# A nanobody against a NIPSNAP domain-containing protein

The surface covered by this nanobody runs from a helix, through a loop and onto a strand. It belongs to a NIPSNAP domain-containing protein from a marine sediment metagenome, and it mixes nonpolar side chains with charged ones.

Target sequence: MVVYMLTVWYPFNKAQEVTNIVSKYTTFPDFITKWRVFGTAAGKKGVKSYNLIYVQDDKTAEATAYIVRLQQEFTDAVDGYTYKVEILLSMSDMQKAQAVKL

Starting nanobody: DVQLVESGGGVVQPGGSLRLSCVASGYSLSYYHVGWYRQAPGKEREKVAHIKTDGSTDYADSAKGRFTISRDESKNTVYLQMNSLRPEDTAAYYCRALLSGSPEQYWGQGTLVTVSS

In silico complex, binder last:
């Protein structure tokens, strides 16, 4: 299982626009097994959203493309919307990386 | 800890009935759009029924008139009542909870329904 951190920022006065866009999506790819959302206020930057997206191991290329494509719709539609995508490594993943010969 | 768990699957004869349950723990389903989906071997997962937070429902054509989706808020549970079952209803049935206005979502691990003579 692969976990993505999608971090999102948008102005407070755009929160309803973001909600309206996401409400149009009632279907998500079945390689996304879980999606947790946490939000906070980030001062003058507005809303900051932390998104933990859980994806099937063999679907990282598809998941990356899907996540980025979806974020482009928000970026195009909502002034001041920005995002960052990171792949998170578990401690066991980091131990496997240390074993890789260079 | 947040979970979504299906139950109530089994083996039934054609024309029989089953009630599937979808139970959340760690959060209230009353804020979630909840859907039942199914996947037969070798086929893609397909919508069966949805219930929105306002109680409105939507059904796939194959389920209309035979299946009923409902909520029991006191048990934090969504049901799928399946009547007049047919062999083509044989599938793994999955529940999905989607927070209204958010990509936040949870899937259950599925419950198997087999309809055979």
């Amino acid at each position: 299982m692969v976990v993505y951190m999608l971090t999102v920022w948008y102005p407070f006065n755009k929160a309803q626009e973001v909600t309206n866009i996401v409400s149009k999506y009632t279907t998500f790819p079945d390689f996304i097994t879980k999606w947790r959302v946490f939000g906070t206020a980030a001062g003058k930057k507005g809303v900051k959203s932390y998104n933990l997206i859980y994806v099937q191991d063999d679907k990282t290329a598809e998941a990356t493309a899907y996540i980025v494509r979806l974020q482009q719709e928000f970026t195009d539609a909502v002034d001041g919307y920005t995002y960052k995508v990171e792949i998170l490594l578990s401690m066991s993943d980091m131990q496997k990386a240390q074993a890789v010969k260079l | 800890d947040v979970q979504l768990v299906e139950s109530g699957g089994g083996v039934v004869q054609p024309g029989g009935s089953l009630r599937l349950s979808c139970v959340a723990s760690g959060y209230s389903l009353s804020y979630y759009h909840v859907g039942w989906y199914r996947q037969a071997p070798g086929k893609e997962r397909e919508k069966v029924a949805h219930i929105k937070t306002d109680g409105s429902t939507d059904y796939a054509d194959s389920a209309k008139g035979r299946f009923t989706i409902s909520r029991d808020e006191s048990k934090n549970t969504v049901y799928l009542q399946m009547n007049s079952l047919r062999p083509e209803d044989t599938a793994a049935y999955y529940c999905r909870a989607l927070l209204s206005g958010s990509p936040e979502q949870y899937w259950g691990q599925g419950t198997l329904v087999t309809v055979s003579s």

Residues are numbered sequentially along each chain, without an antibody scheme. The target's helix presents T19, V22 and S23, its loop T26, F28, P29, D30 and I32, and its strand T33, K34, W35, R36 and V37. The nanobody meets this surface mainly through its third complementarity-determining loop, CDR3, with help from framework residues R45 and W107.

All structures and outcomes here are computed predictions, untested by experiment. Each round makes a change to the working design, the best so far, and is judged against it.

## Round 1: S28T

The first change examined is S28T, in the binder's CDR1. Predicted binding is essentially unaffected.

Neither serine nor the slightly bulkier threonine keeps a steady contact with the target, which probably explains the indifference. Binder W107 gains a backbone hydrogen bond with target T33, without evident benefit. The starting sequence remains the working design.

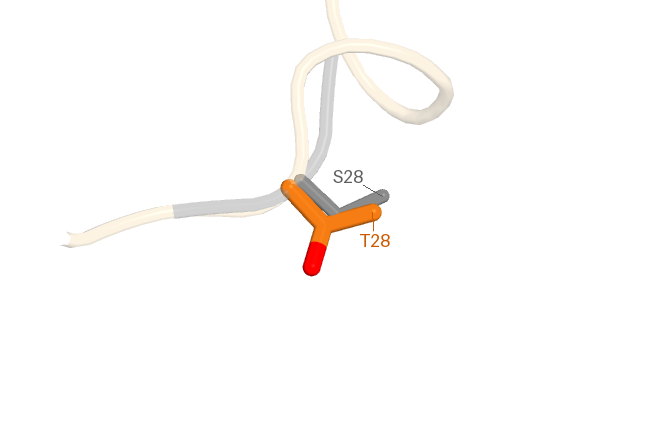
The S28T site, with no target residue near enough to draw; close-ups show the old side chain in gray, the new one in orange and target residues in blue. Throughout, dashed lines are the polar contacts of just the one model drawn; the text follows the consensus of the predictions, so the two can differ.

## Round 2: G101L

The binder bearing G101L, in CDR3, is predicted to hold the target less well than the working design.

The glycine only grazes T19, V22 and S23 on the target's helix, and the leucine variant cannot be placed with confidence. Leucine may crowd the helix, or resist a backbone shape that glycine adopts easily. Glycine stays.

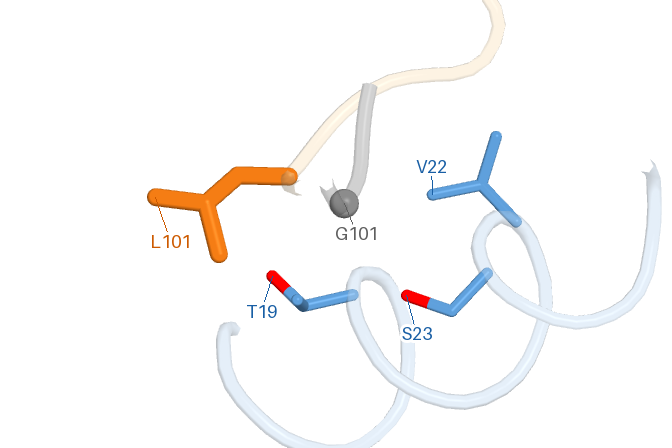
G101L laid onto the earlier design's pose, beside target T19, V22 and S23.

## Round 3: Y106F

Following Y106F, at the end of CDR3, the nanobody is expected to bind more weakly.

The tyrosine rests against K34 and R36 on the target's strand. Phenylalanine keeps the ring but lacks the hydroxyl, and no reliable complex emerges. The polar tip may suit these charged neighbors, although the contacts show no hydrogen bond from it. The change is dropped.

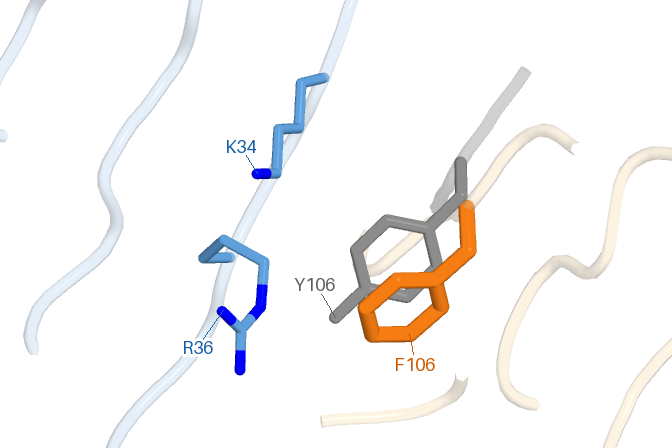
Y106F with target K34 and R36.

## Round 4: Y106H

For Y106H, the affinity prediction is a decline from the working design.

With histidine in place of the tyrosine beside target K34 and R36, the binding arrangement becomes uncertain. Histidine is both aromatic and polar, but it is smaller, so tyrosine's reach may matter as well as its polarity. Tyrosine is retained.

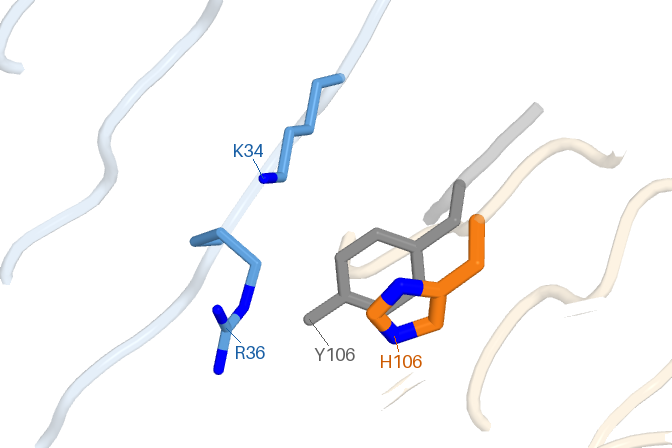
Y106H with target K34 and R36.

## Round 5: Q105F

Swap in Q105F, in CDR3, and the nanobody becomes a far stronger binder in the prediction.

Glutamine lies against target F28 and forms a backbone hydrogen bond with W35. Phenylalanine spreads across target F28, I32, T33, K34 and W35, with a backbone hydrogen bond now to R36. The likely advantage is that a flat, nonpolar ring fills the hydrophobic patch between loop and strand better than an amide, which is costly to take out of water.

Elsewhere, binder D1 gains a salt bridge with target R36, and binder E104 settles against the same arginine. Less favorably, binder E44 approaches the like-charged target D30, and binder Y106 loses touch with target K34. Q105F enters the working design.

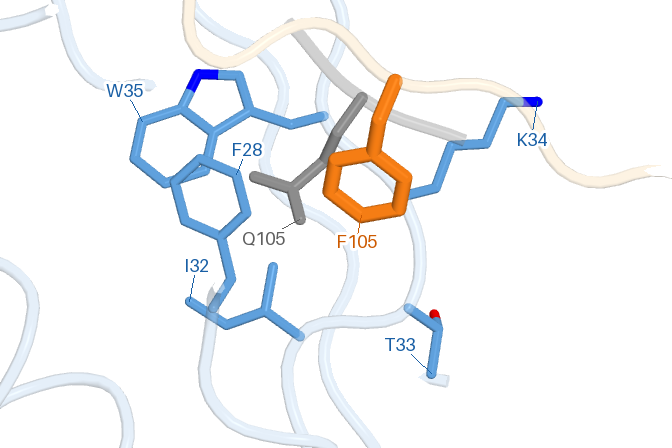
Q105F among target F28, I32, T33, K34 and W35.

## Round 6: Y106Q

With Y106Q, predicted affinity falls below that of the new working design.

The tyrosine leans on target R36, whereas glutamine leans on K34. The rest of the interface shifts too. Binder V2, R45 and P103 gain contact with target R36, D30 and V22 respectively, and binder E44 moves clear of D30. However, binder L98 and P103 both let go of target F28. Losing that nonpolar contact, along with the tyrosine ring, may outweigh the gains. The change is not kept.

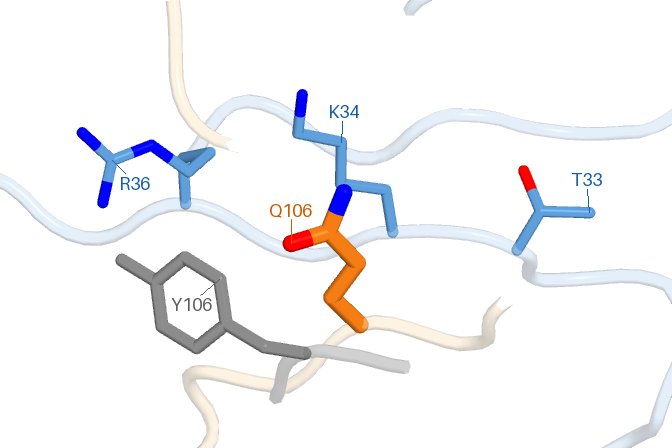
Y106Q with target T33, K34 and R36.

## Round 7: L98S

Here L98S, in CDR3, is examined. It greatly diminishes predicted binding.

Leucine covers T26 and F28 in the target's loop, while the serine variant has no dependable placement. A short, polar side chain probably leaves the F28 ring without a useful hydrophobic partner. Leucine stays.

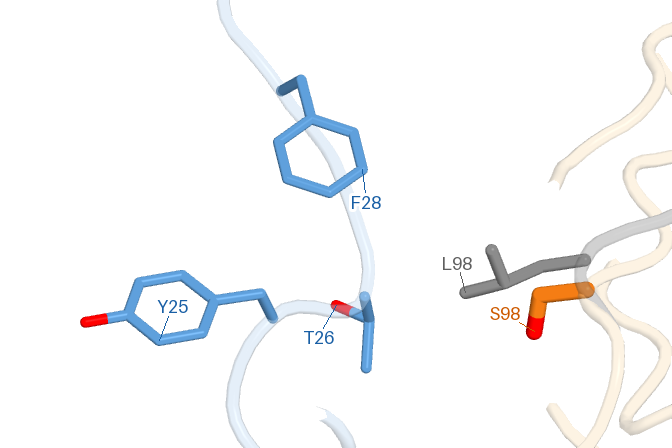
L98S with target Y25, T26 and F28.

## Round 8: P103K

The binder carrying P103K, in CDR3, is expected to stick far less well than the working design.

Proline nestles against target F28, W35 and V37. With lysine, the model finds no convincing complex. The change puts a charge beside nonpolar groups and also frees a backbone that proline restrains, and either could account for the loss. Proline is retained.

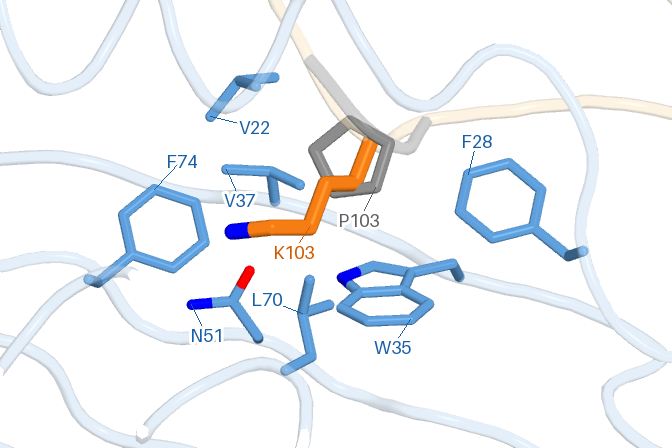
P103K with surrounding target residues, including V22, F28, W35 and V37.

## Round 9: Y106I

After Y106I, modelled binding is much weaker.

The tyrosine's contact with target R36 gives way to an unresolved interface. An aromatic face can lie along an arginine side chain, an arrangement that the short, branched isoleucine is unlikely to reproduce. The working design is unchanged.

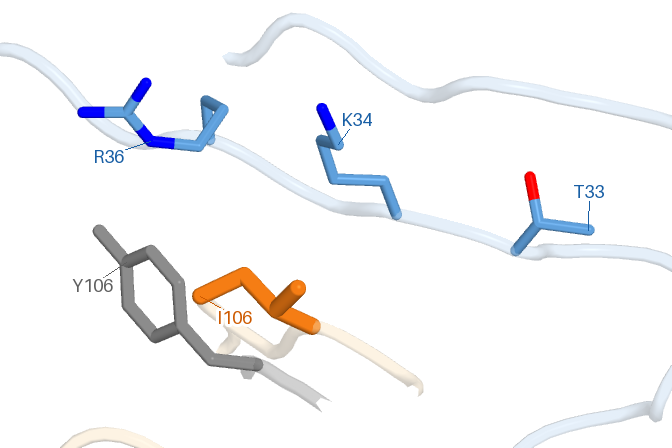
Y106I with target T33, K34 and R36.

## Round 10: F105N

The computed verdict on F105N is a steep decline in affinity from the working design.

Phenylalanine spans target F28 and the stretch from I32 to W35, whereas the asparagine variant cannot be positioned reliably. Like the original glutamine, asparagine offers an amide to a patch that appears to prefer a hydrocarbon ring, and it has less reach. Phenylalanine stays.

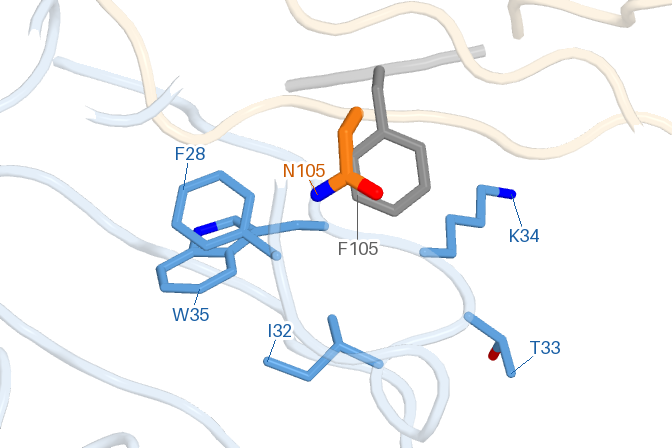
F105N among target F28, I32, T33, K34 and W35.

## Round 11: L98W

Introduce L98W and the nanobody ends up a much weaker predicted binder.

Leucine fits against target T26 and F28, but no trustworthy fit appears for tryptophan. Since the small serine also fares badly, the position seems to need a nonpolar side chain of moderate size, with too little room for an indole. The change is discarded.

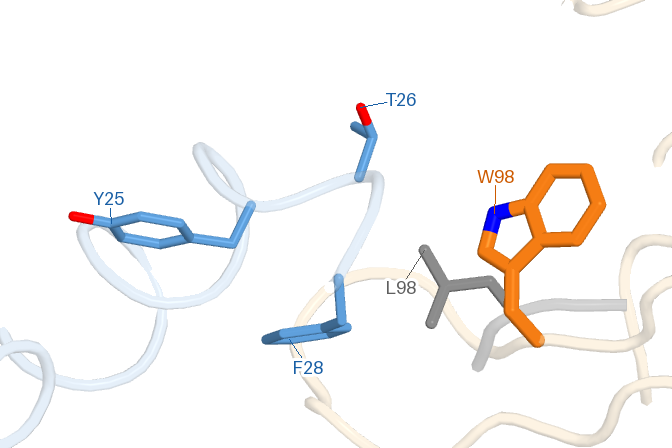
L98W with target Y25, T26 and F28.

## Round 12: F105W

F105W leaves computed affinity far below that of the working design.

Tryptophan keeps an aromatic ring at the position facing target F28, I32 and W35, yet the complex is no longer well defined. Aromatic character alone is apparently insufficient. The wider indole, with its polar NH, may not fit the space that phenylalanine fills. Phenylalanine is retained.

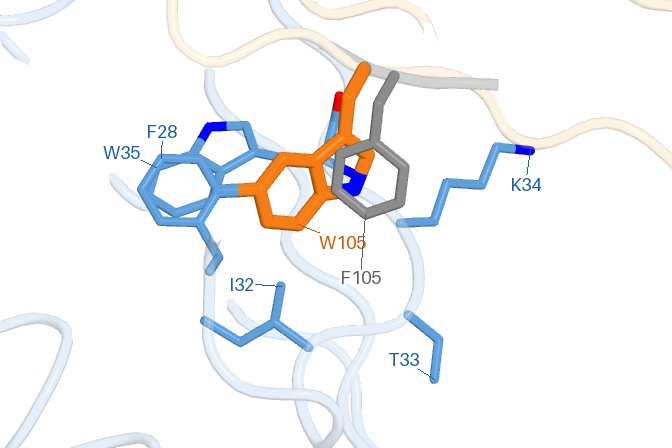
F105W among target F28, I32, T33, K34 and W35.

## Round 13: Y106R

This round examines Y106R. Predicted binding is sharply reduced.

The tyrosine lies on target R36, and the arginine variant has no settled position. Repulsion from target R36 and nearby K34 is plausible. Uncharged replacements also lose ground here, however, so charge would only add to the cost of removing tyrosine's hydroxyl-bearing ring. Tyrosine stays.

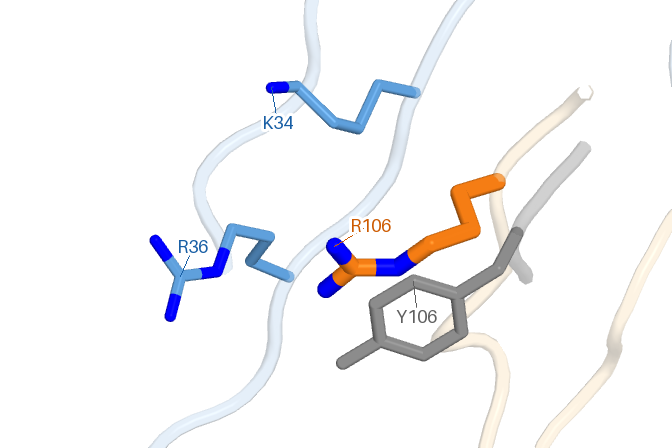
Y106R with target K34 and R36.

## Round 14: R96L

The binder bearing R96L, at the start of CDR3, is predicted to hold the target better than the working design.

Arginine donates a hydrogen bond to the backbone of target T26. Leucine gives this up and sits against target F28 instead. Extending the nonpolar cover around that ring probably repays the loss of a bond for which water can compete.

Binder D1 also gains a salt bridge with target K34, and binder P103 shifts from target F28 to V22. Binder E104 trades a hydrogen bond to the backbone of target V37 for close packing with that residue, while binder L98 releases target T26. R96L joins Q105F in the working design.

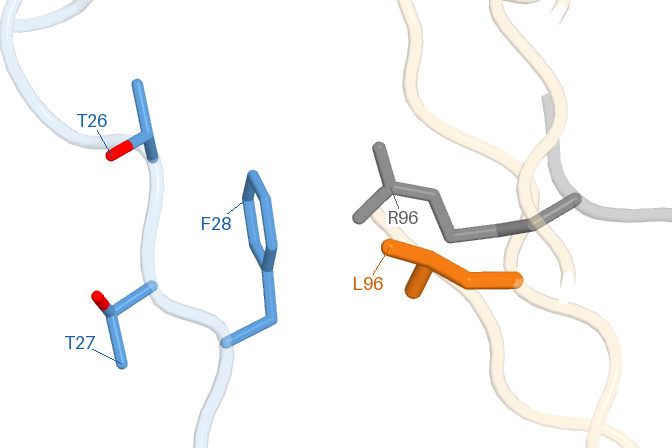
R96L with target T26, T27 and F28.

## Round 15: S102F

Following S102F, in CDR3, the nanobody is expected to bind far more weakly.

Serine just brushes target V22 and V37. Although both are nonpolar, phenylalanine yields no credible bound arrangement. As with the neighboring binder G101, a light contact need not mean that there is room for a large side chain. Serine is retained.

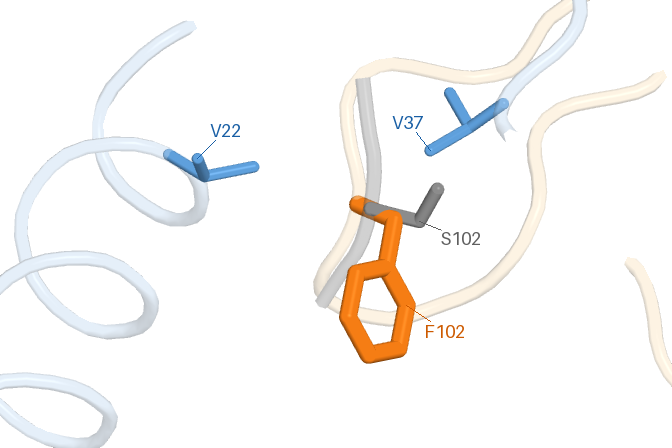
S102F laid onto the earlier design's pose, beside target V22 and V37.

## Round 16: F105R

For F105R, the prediction is a large fall in affinity from the working design.

The phenylalanine now contacts target F28, I32 and W35, and its backbone hydrogen bonds with that of W35. The arginine variant cannot be located with any certainty. Burying a charge among these side chains is probably costly, consistent with the poorer showing of polar residues here. Phenylalanine stays.

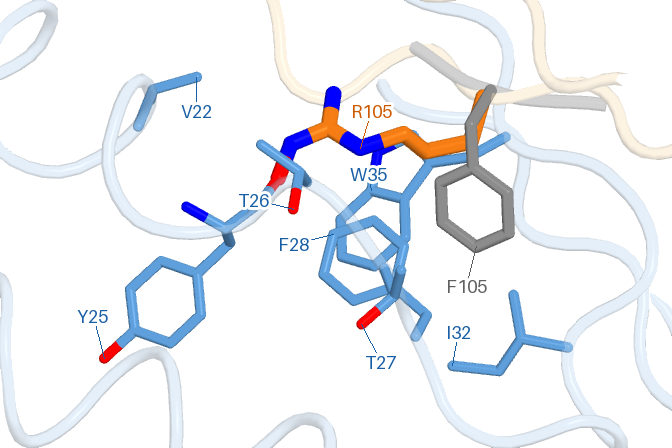
F105R with nearby target residues, including F28, I32 and W35.

## Round 17: E104Q

Swap in E104Q, in CDR3, and the result is a far weaker binder in the model.

Glutamate rests against target V37. Glutamine has nearly the same shape, yet leaves the binding mode in doubt. The V37 contact does not explain so large an effect. The negative charge may complement nearby target R36, but no salt bridge between them is seen. Glutamate is retained.

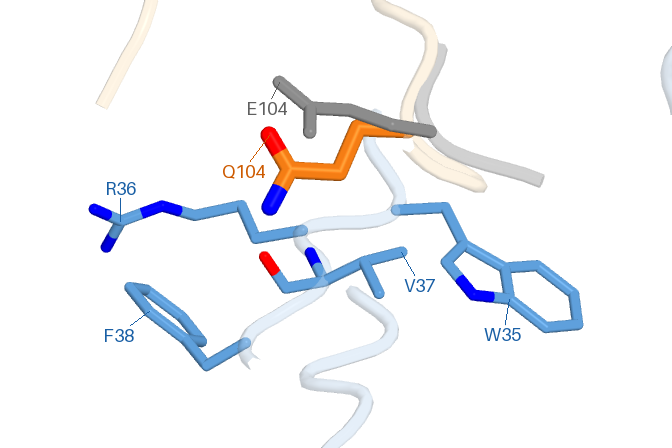
E104Q laid onto the earlier design's pose, beside target W35, R36, V37 and F38.

## The resulting design

The best design overall carries R96L and Q105F. It is predicted to bind far better than the starting nanobody, though its modelled interface is only moderately confident.

Final sequence: DVQLVESGGGVVQPGGSLRLSCVASGYSLSYYHVGWYRQAPGKEREKVAHIKTDGSTDYADSAKGRFTISRDESKNTVYLQMNSLRPEDTAAYYCLALLSGSPEFYWGQGTLVTVSS

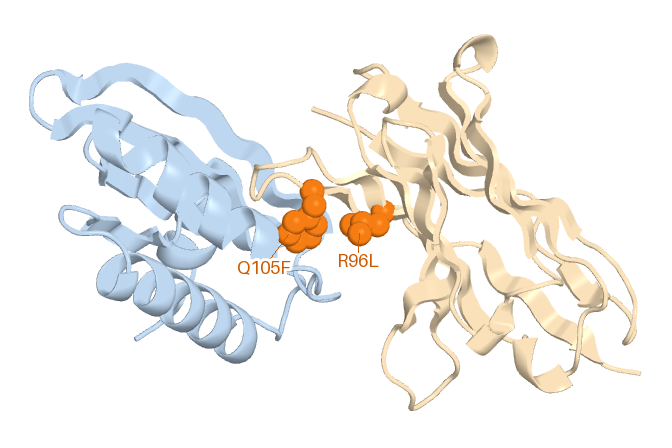
The final complex, with the target in pale blue, the binder in pale orange and the side chains changed by R96L and Q105F as orange spheres.

## What this target wants from a binder

The predictions favor closely fitted nonpolar cover around target F28, supplied by binder L96, L98, F105 and W107. Of the side chains tried, leucine does best at 96 and 98, and phenylalanine at 105, where it also reaches target I32 and W35. Proline at 103 extends the cover to target V22, W35 and V37.

Polar contacts frame this patch. The backbones of binder F105 and W107 pair with those of target W35 and T33, and W107 also hydrogen bonds to the backbone of target P29. Binder Q39 and R45 meet target D30. The basic target residues K34 and R36 form salt bridges with binder D1 and lie against binder Y106. Along this strand, the predictions favor tyrosine at 106 over every replacement tried, and glutamate over glutamine at 104.

In the binder, they argue against added bulk at 101 and 102, tryptophan at 98 or 105, and polar or charged side chains at 98, 103 and 105.